# Designing a minibinder against a UPF0033 domain-containing protein

The target is a UPF0033 domain-containing protein from Sulfolobales.

Target sequence: MQVLDLTTEECPIPFMKSFATLIKMKNGEQLEVITSDPKCYDMLLEGAKTLQQKVLDSYKKEGKYYVIFERVENRAEKIESTC

Starting binder: SEEEEEEEELEILRLKITELPGGRYILTIQVGNRVYTYEGRAKSAEEAIEFVKRAVRELNFKARIYDDYIDIEAKNADELAALFRAMIAFAASQ

Here is the predicted structure of the unmutated complex.
Amino acid sequence: MQVLDLTTEECPIPFMKSFATLIKMKNGEQLEVITSDPKCYDMLLEGAKTLQQKVLDSYKKEGKYYVIFERVENRAEKIESTC
Amino acid sequence: SEEEEEEEELEILRLKITELPGGRYILTIQVGNRVYTYEGRAKSAEEAIEFVKRAVRELNFKARIYDDYIDIEAKNADELAALFRAMIAFAASQ
Repeated sequence: MQVLDLTTEECPIPFMKSFATLIKMKNGEQLEVITSDPKCYDMLLEGAKTLQQKVLDSYKKEGKYYVIFERVENRAEKIESTC
Repeated sequence: SEEEEEEEELEILRLKITELPGGRYILTIQVGNRVYTYEGRAKSAEEAIEFVKRAVRELNFKARIYDDYIDIEAKNADELAALFRAMIAFAASQ
């Protein structure tokens, strides 16, 4: 499991870095993200829904917010063609 | 119908933002012959472009930045296109 401590970053940086890291990971690998801003925490949860990644756990501990993602390799529809 | 180049490791993802009236915009993302289009809202096209530039810098992508569009080299271009589309849509809805 890879860990990103982004507690010093302002929104939307935790969102950007988390999902850019996650999409580079292999299917089934896990990523723990830590943020100190509740808005960033909400963005992470919403981003997982938008990007169809799995959230294994999410919680608050000692003033920090934790989200555990699991990389899901989606074969998103491509506009690619037809031949 | 062989339109792709023989560079199989990297693709160029082109992001272009076109401003619409009322603080709306069209995001066009092109990867080879594939085109993704998204309409969203931002206070201005300039703010949307600056958001993308910041994302490119923070994520350490190889990119060329032009006045109206940004070219990004990526190995997973389709997923990267989805990521930029989601980031811009979410930021614009804030």

All structures and outcomes here are computed predictions, untested by experiment.

## Trial 1: Ala55→Asn + Asn76→Tyr + Ala82→Val

This variant is predicted to bind about as well as the parent sequence, the best design so far. Tyr76 rests on target Ile23 and hydrogen-bonds to target Glu73, while Val82 meets target Thr50 and Leu51. However, the binder shifts, and Asn55 only grazes target Met16, where alanine packed. Gains and losses may cancel, and the mutations are dropped.

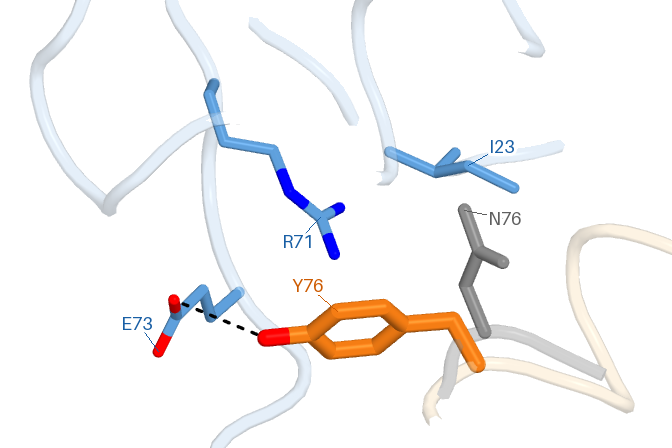
Asn76→Tyr near target Ile23, Arg71 and Glu73, with the old binder overlaid on the new pose (old side chain gray, new orange, target blue). In every panel, a dashed line is a polar contact in that particular model; the text follows the consensus of the predictions, so the two can differ.

## Trial 2: Glu4→Asp + Asp78→Asn

With these mutations, the binder's hold is predicted to stay about the same. Neither position makes steady target contact before or after, and the parent stays.

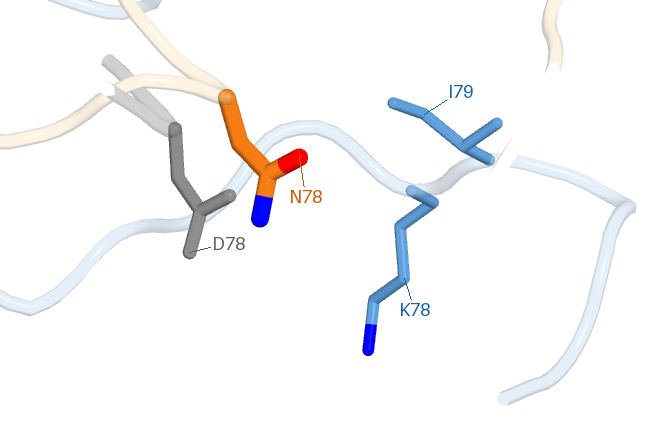
Asp78→Asn with target Lys78 and Ile79.

## Trial 3: Arg34→Leu + Leu59→Ile + Phe61→Leu

Against the parent, this variant's predicted binding is worse, and it cannot be placed reliably. Leu59 had covered target Met16, Lys17 and Ala20, and Phe61 lay against target Lys24. Reshaping both may spoil the fit, although the loss of Arg34 could contribute. The set is rejected.

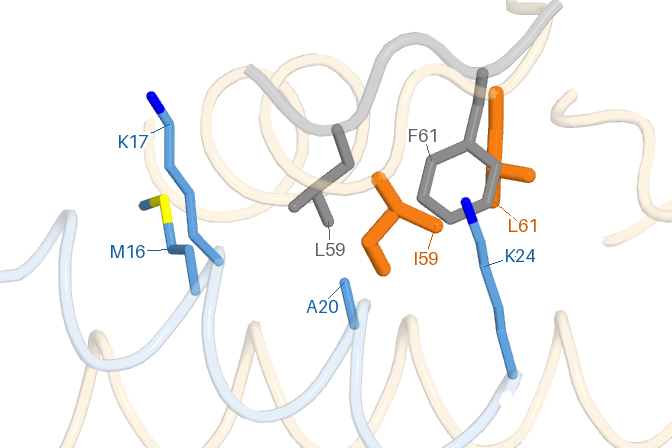
Leu59→Ile + Phe61→Leu, overlaid on the earlier pose, with target Met16, Lys17, Ala20 and Lys24.

## Trial 4: Ile88→Met

This variant is predicted to bind more tightly and becomes the parent. Neither side chain steadily touches the target, so the effect is probably indirect, perhaps through the seating of the binder's second helix. Binder Ala86 now meets target Phe15, and the Leu59 backbone hydrogen-bonds to target Lys24, although Arg54 and Glu58 lose some packing.

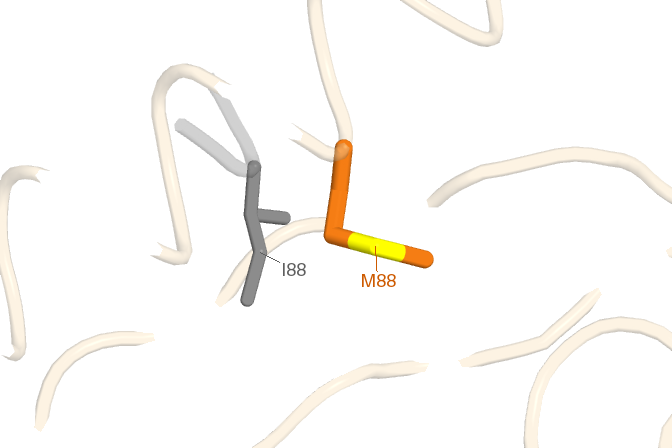
Ile88→Met, with no target residue close enough to draw.

## Trial 5: Phe61→Arg

With Arg61, the hold is predicted to loosen greatly, and no reliable pose emerges. The phenylalanine ring had lain against target Ala20 and Lys24. Arginine plausibly sacrifices that nonpolar cover while bringing positive charge close to a lysine. Phe61 stays.

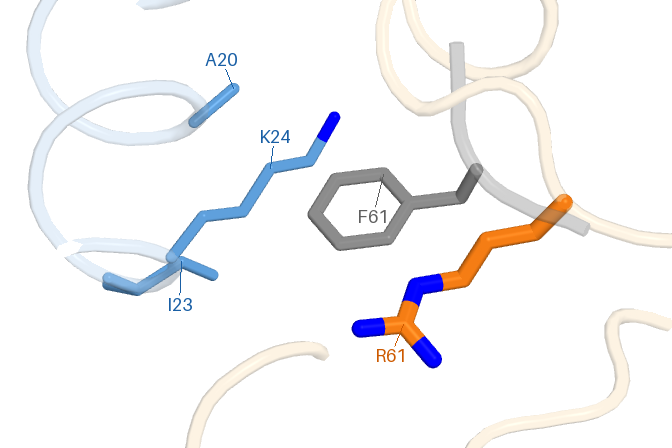
Phe61→Arg with target Ala20, Ile23 and Lys24.

## Trial 6: Glu39→Arg + Leu80→Ala + Phe90→Met

This variant's predicted binding is better, and all three mutations are carried forward. Flexible Met90 keeps the contact with target Met43 and also reaches target Phe15. Ala80 largely withdraws from target Ile23, and position 39 remains out of contact. Met90 is a plausible contributor, but this trial cannot apportion credit.

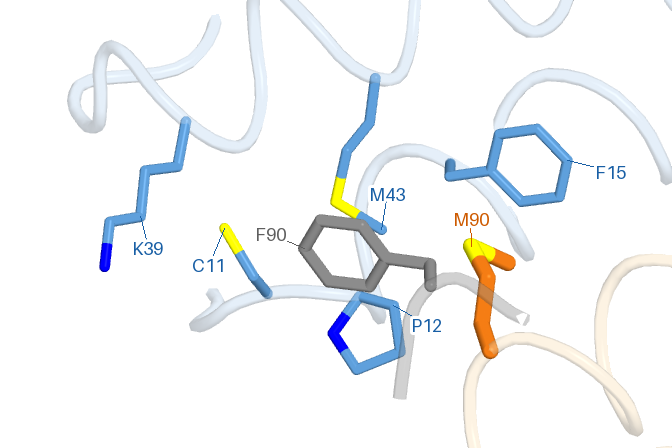
Phe90→Met with target Cys11, Pro12, Phe15, Lys39 and Met43.

## Trial 7: Tyr36→Phe + Glu58→Lys

This variant is predicted to bind far more loosely, with no dependable pose. Tyr36, which lay against target Glu80, loses its hydroxyl. Glu58 only brushed target Ile13 and Lys17, but reversing its charge could repel that lysine. Either change may be responsible, and neither is kept.

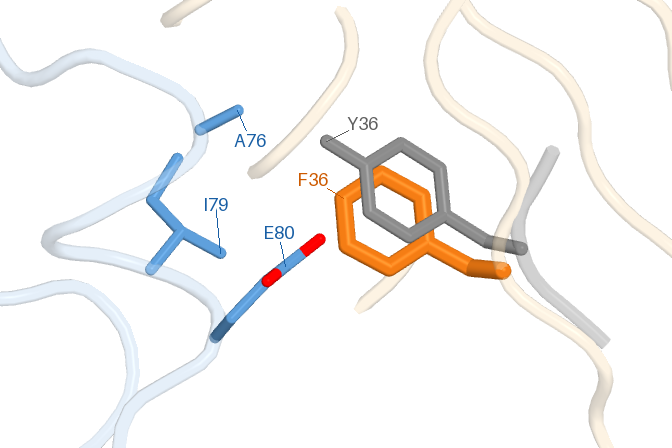
Tyr36→Phe, overlaid on the earlier pose, with target Ala76, Ile79 and Glu80.

## Trial 8: Ala82→Asn

With Asn82, the predicted hold loosens sharply. Alanine grazed target Leu51 and Ile79, whereas asparagine grazes only Leu51. Since the Val82-containing variant was tolerated, a polar amide beside nonpolar residues seems a likelier problem than size alone. Ala82 stays.

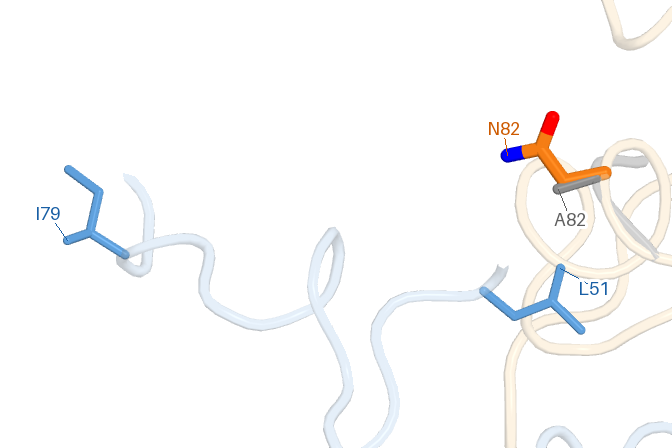
Ala82→Asn with target Leu51 and Ile79.

## Trial 9: Leu59→Asp + Ala82→Phe + Leu83→Met

This variant's predicted binding is far worse, and its placement is unreliable. Asp59 puts a charge where leucine covered target Met16 and Ala20. Phe82 adds considerable bulk, and Met83 replaces a leucine seated on target Phe19, Ala20 and Ile23. Any of these could do harm, and all are discarded.

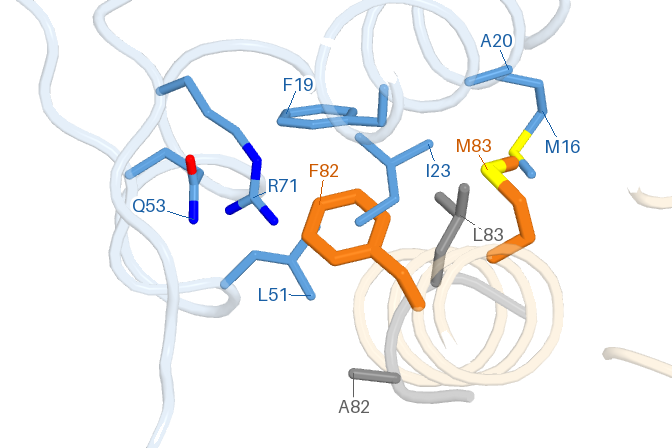
Leu83→Met + Ala82→Phe with target Met16, Phe19, Ala20, Ile23, Leu51, Gln53 and Arg71.

## Trial 10: Met90→Phe

This reversion is predicted to bind far more loosely. The ring still touches target Phe15 but trades target Met43 for Glu46 and Gly47. Tested alone, it shows that the predictions favor methionine in this background, perhaps because a flexible chain bridges Phe15 and Met43 more easily. Met90 stays.

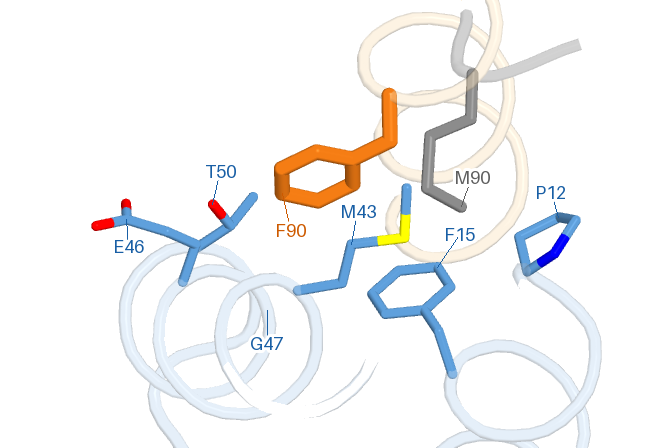
Met90→Phe with target Pro12, Phe15, Met43, Glu46, Gly47 and Thr50.

## Trial 11: Leu83→Glu + Met90→Thr

With this pair, the hold is predicted to weaken greatly, and no convincing pose remains. Glu83 brings a carboxylate to the nonpolar patch of target Phe19, Ala20 and Ile23, while Thr90 may be too short to span target Phe15 and Met43. Their effects cannot be separated, and the parent stays.

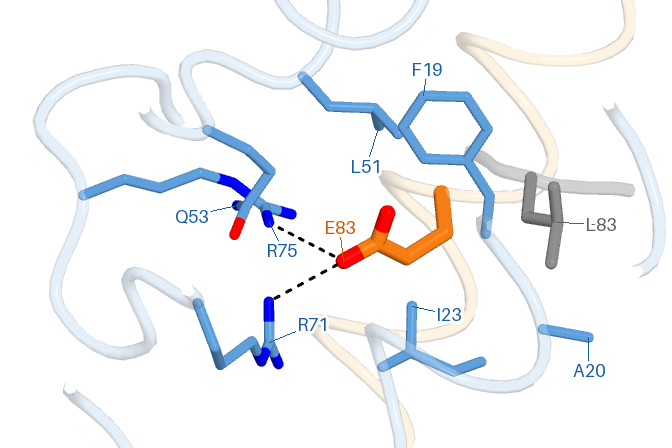
Leu83→Glu with target Phe19, Ala20, Ile23, Leu51, Gln53, Arg71 and Arg75.

## Trial 12: Asn60→Gln

This variant's predicted binding is far worse, so it is rejected. The backbone hydrogen bond from this loop position to target Lys24 disappears, as do bonds from binder Asn76 and Glu79 to target Asn74. The contacts do not reveal why one extra methylene has such reach.

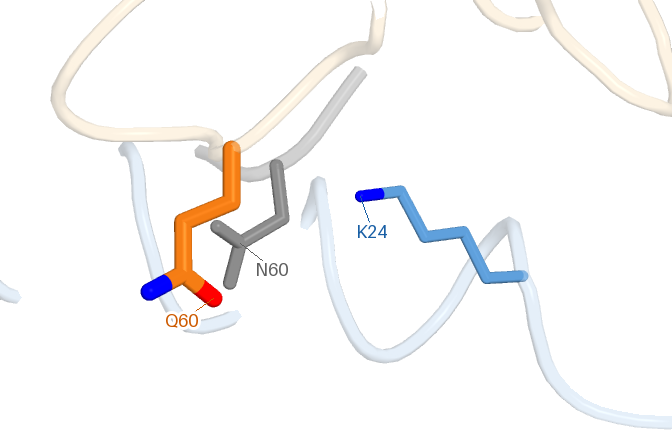
Asn60→Gln with target Lys24.

## Trial 13: Asn60→Glu

This variant is predicted to bind more tightly and becomes the parent. Glu60 preserves the backbone hydrogen bond to target Lys24 and adds no contact. Glutamine is nearly the same size yet fared poorly, which suggests that negative charge near the lysine helps, even without a salt bridge.

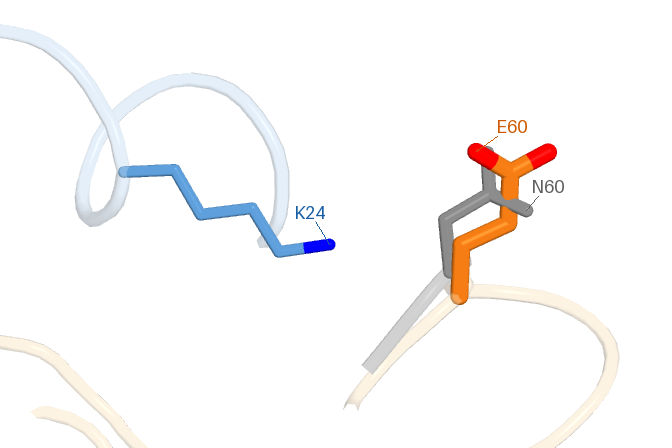
Asn60→Glu with target Lys24.

## Trial 14: Arg34→Lys + Asp78→Pro + Glu79→Asp

With these mutations, the predicted hold loosens. Asp79 keeps the salt bridge to target Arg71 and meets target Ile23, but loses target Asn74, perhaps because it is shorter. Lys34 and Pro78 both lose touch with target Ala76. No single cause is isolated, and the set is dropped.

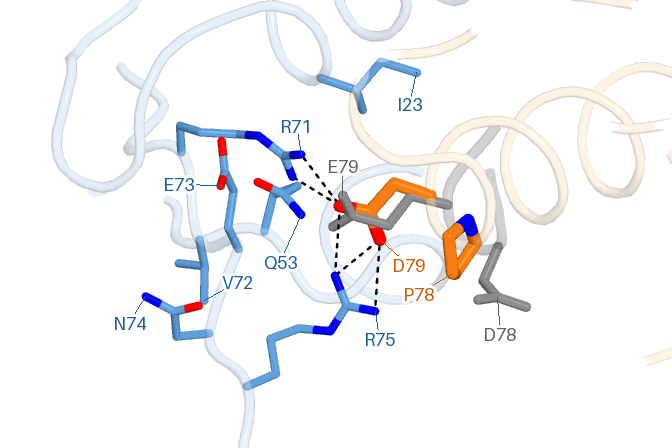
Glu79→Asp + Asp78→Pro with target Ile23, Gln53 and Arg71 through Arg75.

## Trial 15: Glu79→Met + Gln94→Asp

This variant's predicted binding is far worse, with no trustworthy pose. Methionine cannot reproduce the salt bridge from Glu79 to target Arg71. Gln94 only skimmed target Cys11, Pro12, Lys39 and Met43, so the lost bridge is the likelier cause, though this is unproven. The parent stays.

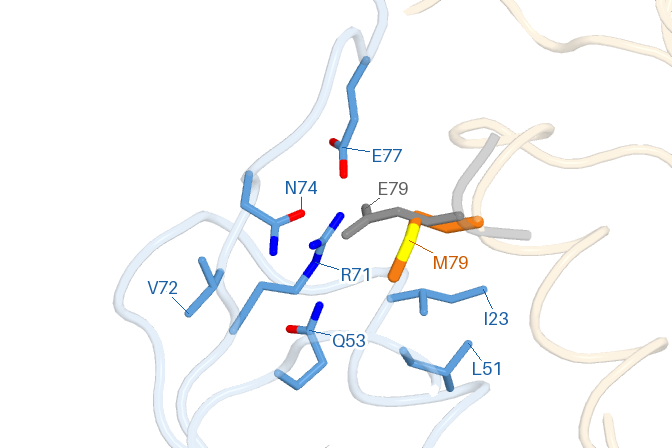
Glu79→Met with target Ile23, Leu51, Gln53, Arg71, Val72, Asn74 and Glu77.

## Trial 16: Met87→Ala

This variant is predicted to bind far more loosely and is rejected. Methionine covered target Phe15 and Met16, whereas alanine reaches only Met16. Binder Leu59 and Phe61 also lose their links to target Lys24, suggesting that so small a side chain changes how the binder sits.

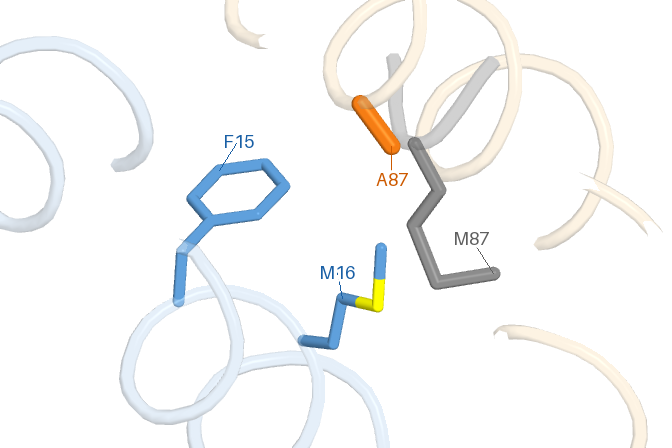
Met87→Ala with target Phe15 and Met16.

## Trial 17: Leu59→Met + Met87→Thr

With this pair, the predicted hold tightens, and both mutations are kept. Met59 retains target Met16, Ala20 and the backbone bond to Lys24, but releases Lys17. Binder Phe51, Ala55 and Glu58 gain packing on target Pro12, Met16 and Ile13, respectively.

Like alanine, Thr87 touches only target Met16, so losing Phe15 cannot by itself explain the previous result. Threonine's extra bulk may suffice, or Met59 may compensate.

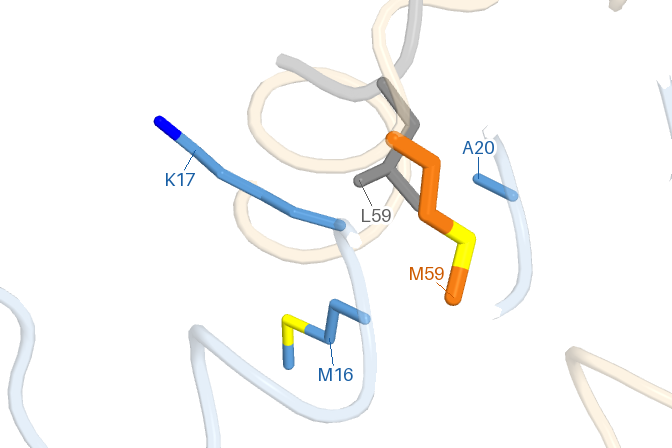
Leu59→Met with target Met16, Lys17 and Ala20.

## The final design and what the target wants

The best design carries Glu39→Arg + Leu59→Met + Asn60→Glu + Leu80→Ala + Met87→Thr + Ile88→Met + Phe90→Met. It is predicted to bind far better than the start, with a confidently modelled interface.

Final binder: SEEEEEEEELEILRLKITELPGGRYILTIQVGNRVYTYRGRAKSAEEAIEFVKRAVREMEFKARIYDDYIDIEAKNADEAAALFRATMAMAASQ

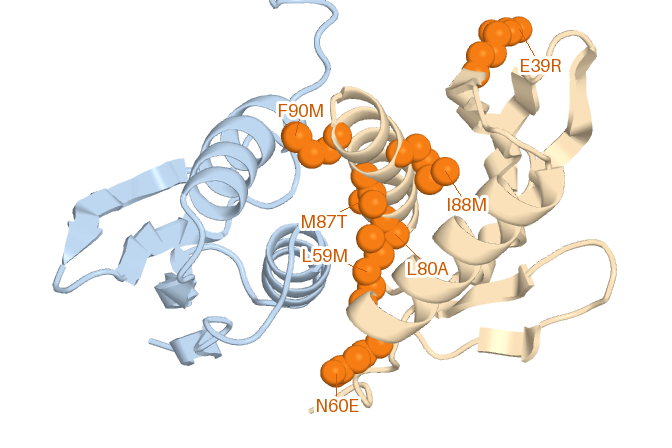
The final complex, with the target pale blue, the binder pale orange and the changed side chains as orange spheres.

The predictions favor nonpolar cover for the target's helical face. Binder Phe51, Ala55, Met59 and Thr87 surround target Met16, while Leu83 lies on target Phe19 and Ala20. Flexible Met90, preferred over phenylalanine, bridges target Phe15 and Met43. Away from the contact surface, methionine is favored over isoleucine at binder position 88.

At the edges, the predictions favor acidic binder residues near target cations: Glu58 by Lys17, Glu60 by Lys24 and Glu79 by Arg71. Binder Phe61 adds a ring against that same Lys24.

The clearest substitutions to avoid in the binder are Arg61, Asn82, Gln60 and, at least alongside Leu59, Ala87. Charges at 59 or 83 and loss of the acids at 58 or 79 also look unfavorable, although these were tested only in combination.